# Reading a minibinder interface on molybdopterin synthase

A tryptophan lies on a strand of the molybdopterin synthase catalytic subunit from Mucoromycota, its broad ring available to a partner. That subunit was the target of a 72-residue minibinder, which met it with two helices and a short strand. The structures here were computed, and every change in binding is a prediction rather than a measurement.

Target: MIKNIIEISSQELPSLELVADLVQDDSAGAISTFSGTTRDEFEGKKVIELEYEAYIPMAKKVLQELVLETRDKWDLKHIAVYHRTGVVPVGKVSVIIATSSKHRADSLNAVGYLIDELKARCPIWKREVYEDGSVWKGSCTGCKKAEF

Starting binder: MTEEERKEAYRDEARRILKAQLELNKAMLKKQGASDEDIAEFEKGFNEIAKRQVEAYQQLKSAGYAVKYKPI

Predicted starting complex, target first:
């Protein structure tokens, strides 16, 4: 009855509440989650958007292996990993990881391992789009509208 | 430089950047024990996505945005 949920999709991710419900188990006293969101700034530049791309069959295969490794390390009830592809605007969620376990240490440690290893090993890449700081954006009305 | 020459220069820039990203991903998959067949299938899928990204990069650069590609 254990669940391993792995989804990579261009659709907006489920709510965090829905994902937490999917990993709920009456025998689990802990649910741990991570959500990755698009920040409005990187290295002093204003972020316009991020776009994630993947060859989904290979990315899923890597995530399946990560999930199995994670279960070898910690005693978990359920695991869910969701990653979005396509454009993820500022403030929107690109990744959700949820785990459940009898006691908190297993689920907390597992979430941390999964996000770190996902970032290190999963062949998902991103395109970062920034507002170019060299473009003049003074108080001129025409200049502001010509910006885009 | 003509507008078309500038756009093609941006496309060439995207091709170089995406080739580097592809090689990074292939190396990471090989290190993890992915088979040669899996890596070849990944490369084929990556290159289909990259065709669209080359044009998108040119459009964004021509509109004055700064654009970078990175691992997640």
């Amino acid at each position: 009855m254990i669940k391993n949920i792995i989804e990579i999709s261009s659709q907006e991710l489920p709510s965090l509440e829905l994902v937490a419900d999917l990993v709920q188990d009456d025998s689990a006293g802990a649910i741990s989650t991570f959500s990755g969101t698009t920040r409005d700034e990187f290295e002093g530049k204003k972020v316009i958007e991020l776009e994630y791309e993947a060859y989904i069959p290979m990315a899923k295969k890597v995530l399946q292996e990560l999930v199995l490794e994670t279960r070898d390390k910690w005693d978990l009830k359920h695991i869910a990993v969701y990653h979005r592809t396509g454009v993820v605007p500022v403030g929107k969620v690109s990744v959700i990881i949820a785990t459940s376990s009898k006691h908190r240490a297993d689920s907390l440690n597992a979430v941390g391992y999964l996000i770190d290893e996902l970032k290190a090993r999963c062949p998902i890449w991103k395109r970062e789009v920034y507002e170019d700081g060299s473009v003049w954006k003074g108080s001129c009305t025409g200049c502001k509208k010509a910006e885009f | 430089m003509t507008e078309e020459e500038r756009k093609e220069a941006y496309r060439d820039e995207a091709r170089r950047i995406l080739k580097a990203q592809l090689e990074l991903n292939k190396a990471m998959l090989k290190k993890q024990g992915a088979s040669d067949e899996d890596i070849a299938e990944f490369e084929k899928g990556f290159n289909e996505i990259a065709k669209r990204q080359v044009e998108a990069y040119q459009q964004l650069k021509s509109a004055g945005y700064a654009v970078k590609y990175k691992p997640i």

Each trial made one or two swaps in the template, meaning the best design so far. Swapped residues always belong to the binder.

## 1. F42→Y and L60→M

On the second helix, F42 rested against target Y55, M58 and P123, and L60 against R127 and V129. Computed binding went down sharply, and both swaps were dropped. The variant could not be placed reliably. A hydroxyl may sit poorly in that greasy patch, but the more flexible methionine could also be responsible.

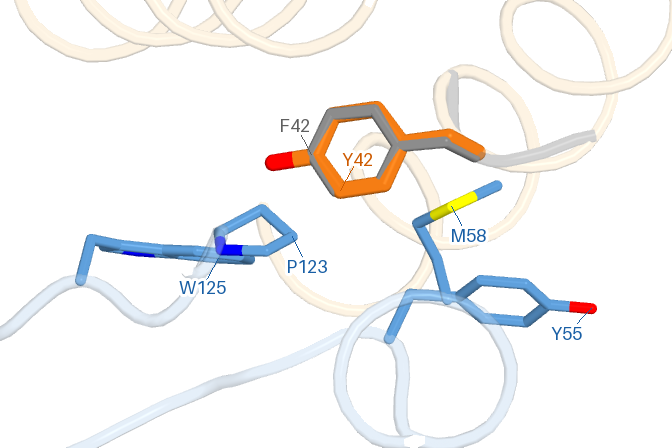
F42→Y overlaid on the template's pose, with the old side chain gray, the new one orange, and target Y55, M58, P123 and W125 blue. Dashes in these pictures mark polar contacts in a single prediction; the discussion ignores those that don't recur across predictions.

## 2. Q53→Y

Q53, also on the second helix, hydrogen-bonded to target E51, E53 and R127. Tyrosine came out far behind in the prediction, with no dependable pose. Its rigid ring probably could not reproduce glutamine's bonds among these charged residues.

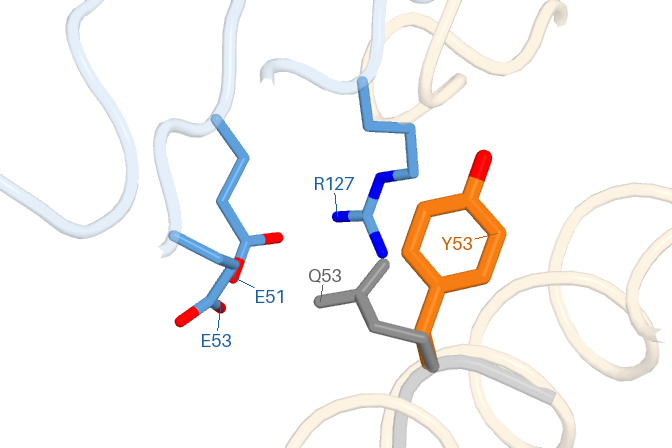
Q53→Y overlaid on the template's pose, with target E51, E53 and R127.

## 3. V67→K and Y69→Q

Both strand residues leaned on target R127. Together, the swaps were predicted to impair binding severely, and the binder's position became uncertain. Placing lysine near arginine and removing an aromatic ring are both plausible costs.

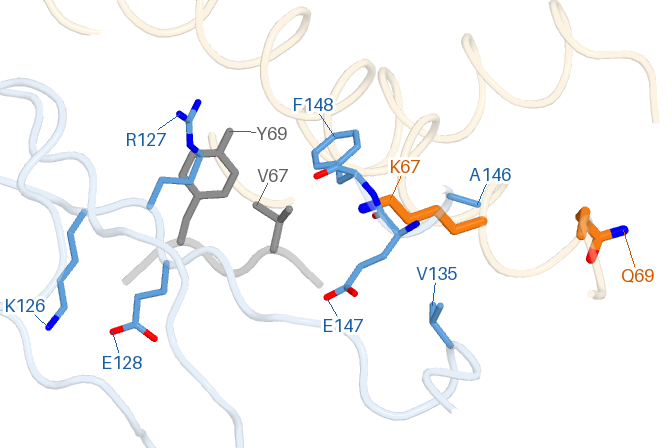
V67→K and Y69→Q overlaid on the template's pose, near target K126, R127 and E128.

## 4. Q21→H and R52→E

Q21 on the first helix touched target W125, while R52 on the second formed salt bridges with E51 and E53. The modelled interface deteriorated badly. Neither replacement held a consistent contact, the binder shifted, and its Q32 lost a hydrogen bond to target R121. Charge repulsion seems likely, though this pair could not separate the two effects.

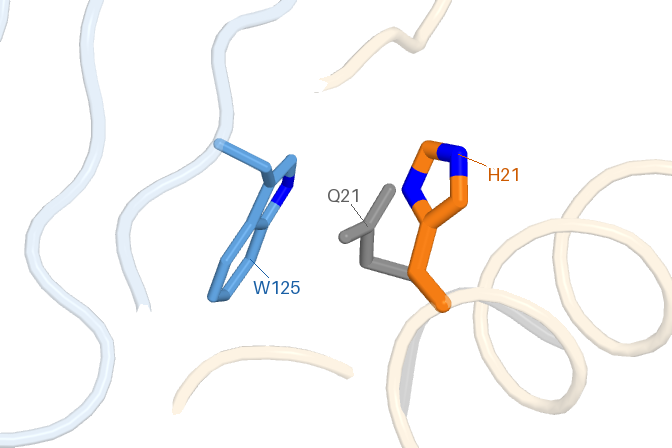
Q21→H beside target W125.

## 5. D38→W

D38 on the second helix touched target M58 and formed a salt bridge with K61. Computed binding fell steeply. Tryptophan lay against target M58, K61 and V62, but in a different binding arrangement. The added surface apparently could not make up for the lost charge pair.

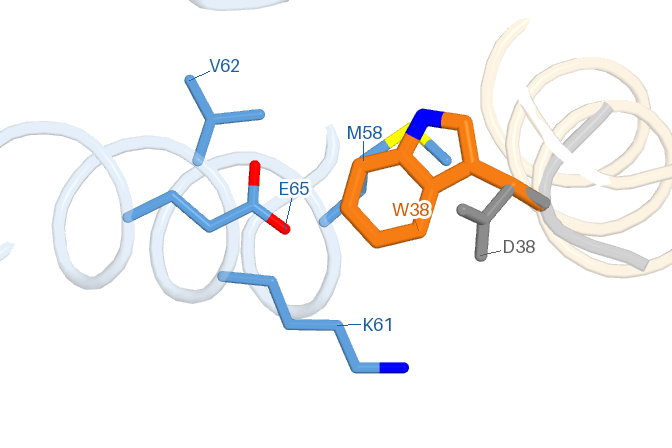
D38→W with target M58, K61, V62 and E65, the old binder overlaid on the new pose.

## 6. F42→D and F46→Q

F42 covered target Y55, M58 and P123, and F46, a helical turn away, met W125. This variant finished far behind in the prediction, without a trustworthy pose. Trading both rings for polar groups probably stripped away hydrophobic packing.

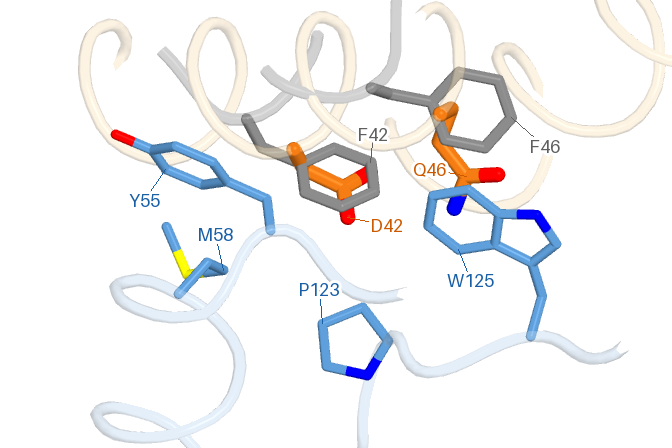
F42→D and F46→Q overlaid on the template's pose, with target Y55, M58, P123 and W125.

## 7. F46→E and L60→V

F46 sat against target W125, and L60 against R127 and V129. The pair was predicted to impair binding greatly, and no clear placement emerged. Glutamate may be a poor partner for the tryptophan, valine may be too short, or both.

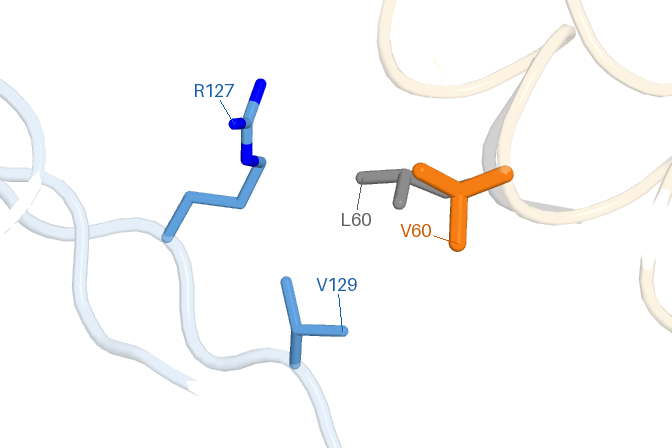
L60→V overlaid on the template's pose, with target R127 and V129.

## 8. Y65→M

From the loop before the binder's strand, Y65 contacted target I48 and V129. Computed binding dropped a long way, leaving the pose unresolved. Methionine is hydrophobic too, so the ring's flat shape may matter here.

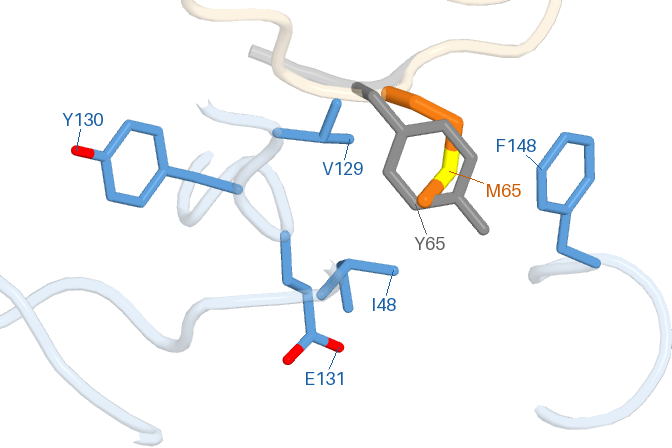
Y65→M overlaid on the template's pose, near target I48, V129 and Y130.

## 9. R52→E

This time R52, the partner of target E51 and E53, was swapped alone. The variant came out far behind in the prediction and had no reliable pose. The reversal was therefore damaging without Q21→H, presumably because it put an acid beside other acids.

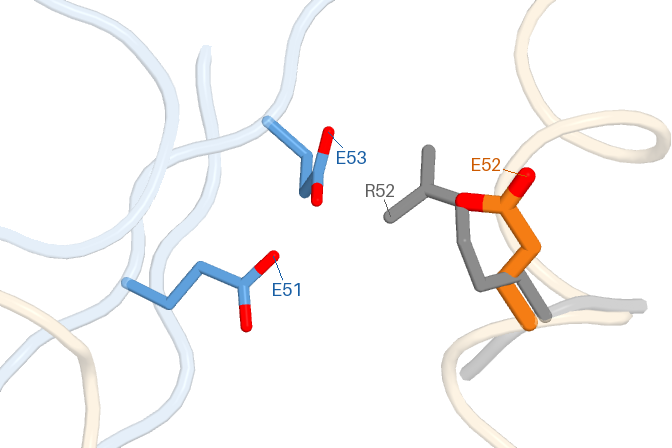
R52→E overlaid on the template's pose, with target E51 and E53.

## 10. G64→N

Loop residue G64 only grazed target D132. Asparagine was predicted to impair binding heavily, and the binder found no convincing position. Contacts do not explain this, although the loop may need glycine's backbone freedom.

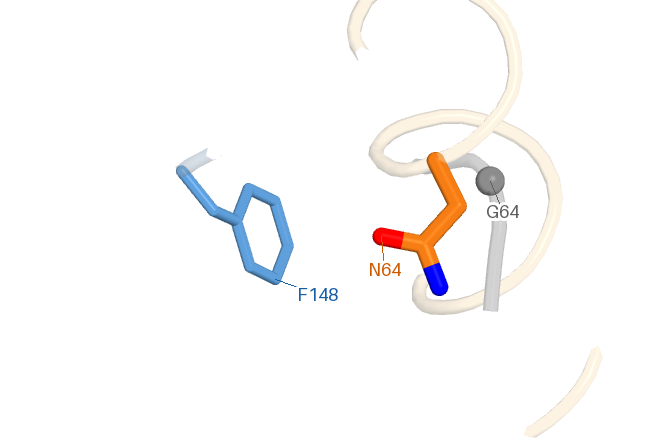
G64→N overlaid on the template's pose, with target F148.

## 11. K70→S

On the strand, K70 made a backbone hydrogen bond to target K126, lay against K126 and E128, and formed a salt bridge with E128. The modelled interface improved, and this variant replaced the starting design as the template. Serine kept the backbone bond and hydrogen-bonded to E128, while binder K68 moved its packing from target Y130 to E128. Backbone pairing may matter more here than charge.

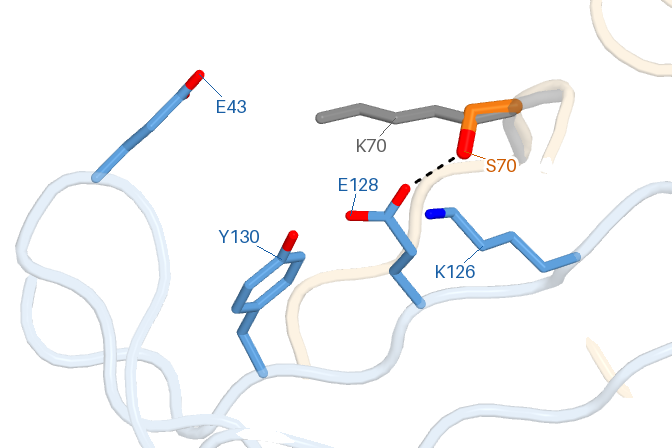
K70→S with target E43, K126, E128 and Y130.

## 12. D38→F

D38, which touched target M58 and paired with K61, now became phenylalanine. Computed binding went far down, and no credible pose remained. As with tryptophan, losing the salt bridge or adding bulk could be the cause.

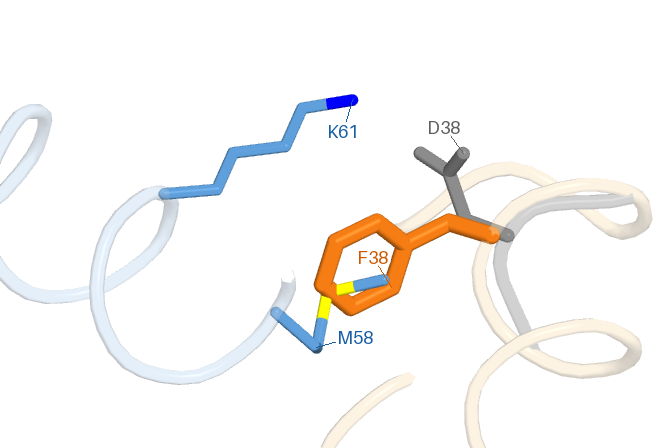
D38→F overlaid on the template's pose, with target M58 and K61.

## 13. G45→Q

G45 on the second helix scarcely reached target Y55. With glutamine, the modelled interface deteriorated greatly. The new side chain met Y55, but binder E41 lost its hydrogen bond to that tyrosine and binder F42 lost contact with target M58. Despite gains elsewhere, the extra bulk seems to have disturbed a close fit.

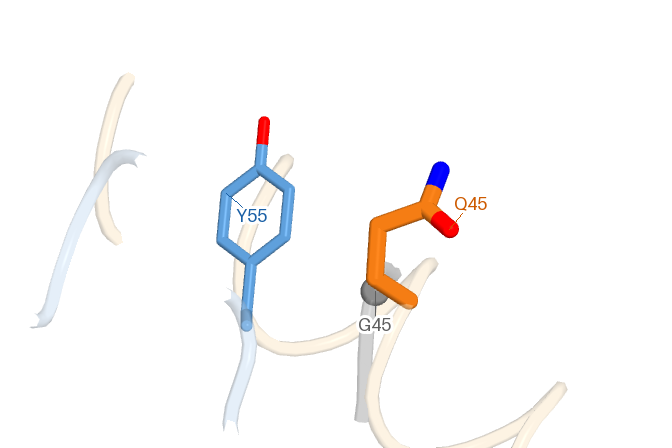
G45→Q beside target Y55.

## 14. A34→Y

A34, in the loop between the helices, had no lasting contact with the target. Tyrosine came out ahead in the prediction and joined S70 in the template. It lay on target M58 and V62, while binder D38 gave up its M58 contact and binder M28 reached target P123. The ring probably helped by covering hydrophobic helix surface beyond alanine's reach.

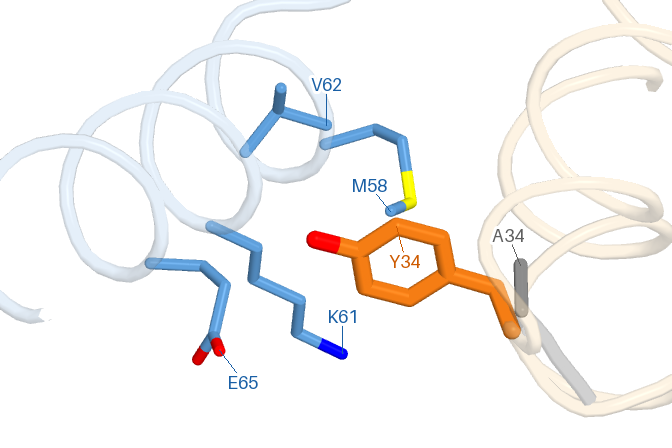
A34→Y with target M58, K61, V62 and E65.

## 15. N25→F and A56→E

N25 on the first helix touched target P123, and A56 on the second just brushed R127. Computed binding went up, and both swaps entered the template. F25 spread across target P123, I124 and W125, while E56 formed a salt bridge with R127 despite lying near the negative E51. Broader packing, the charge pair or both could explain the gain.

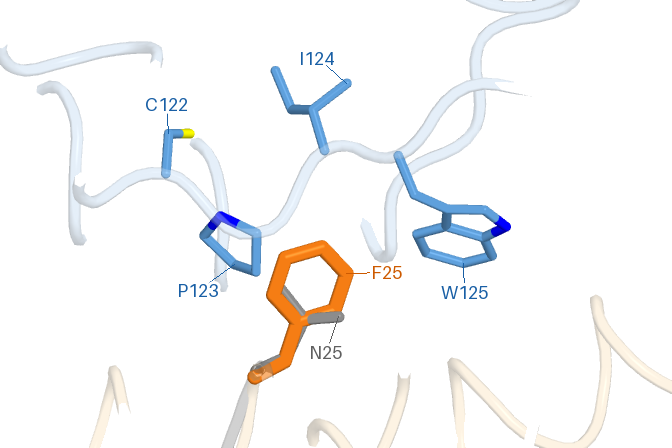
N25→F with target C122, P123, I124 and W125.

## 16. F25→H

F25 spanned target P123, I124 and W125. With histidine, computed binding was essentially unchanged, and the template kept phenylalanine. H25 retained P123 and W125 but not I124. Binder Q21 and M28 lost packing, while K68 and S70 regained contacts with target E128. Either ring seems adequate, or this position may contribute little.

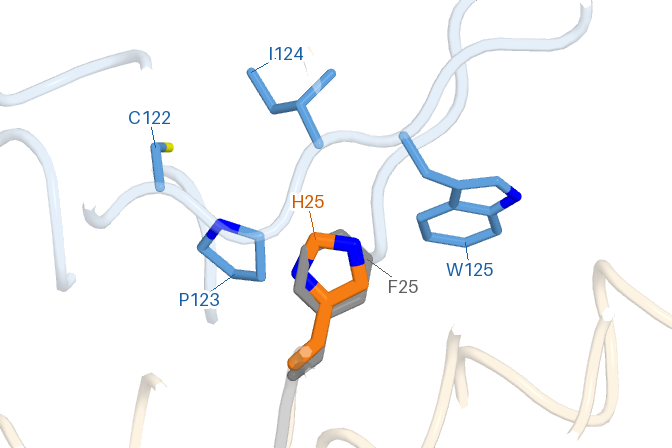
F25→H with target C122, P123, I124 and W125.

## The best design

The variant from trial 15, carrying N25→F, A34→Y, A56→E and K70→S, ranked highest and was far ahead of the start in predicted binding.

Its sequence: MTEEERKEAYRDEARRILKAQLELFKAMLKKQGYSDEDIAEFEKGFNEIAKRQVEEYQQLKSAGYAVKYSPI

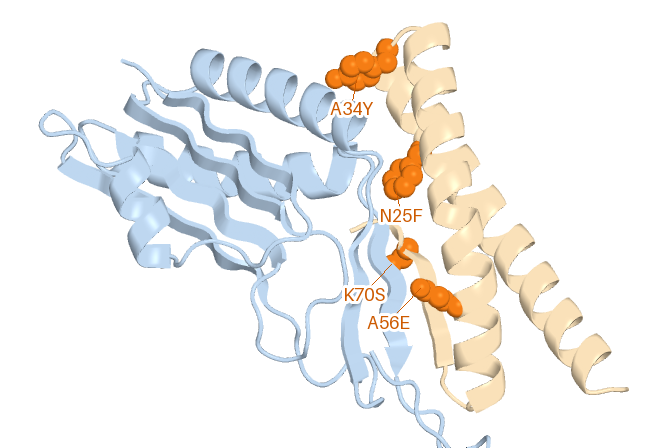
The final complex, with the target pale blue, the binder pale orange, and side chains that differ from the start as orange spheres.

## What this target wants

The predictions favor hydrophobic cover over the target's W125, P123, Y55, M58 and V62. Phenylalanines at binder positions 42 and 46, tyrosine at 34, and phenylalanine or histidine at 25 supplied it. Farther along, L60, Y65, V67 and Y69 covered target I48, R127 and V129. Of these positions, only 25, 34 and 65 were tested alone.

They also favor complementary polar groups: arginine at 52 facing target E51 and E53, glutamine at 53 for hydrogen bonds, aspartate at 38 facing K61, and possibly glutamate at 56 facing R127. The binder's strand paired with the backbone of target K126, E128 and Y130, and serine was preferred to lysine at 70.

The predictions argue against an acid at 52, large rings at 38 or 53, methionine at 65, polar replacements for F42 and F46 together, and larger amide side chains in place of the glycines at 45 and 64.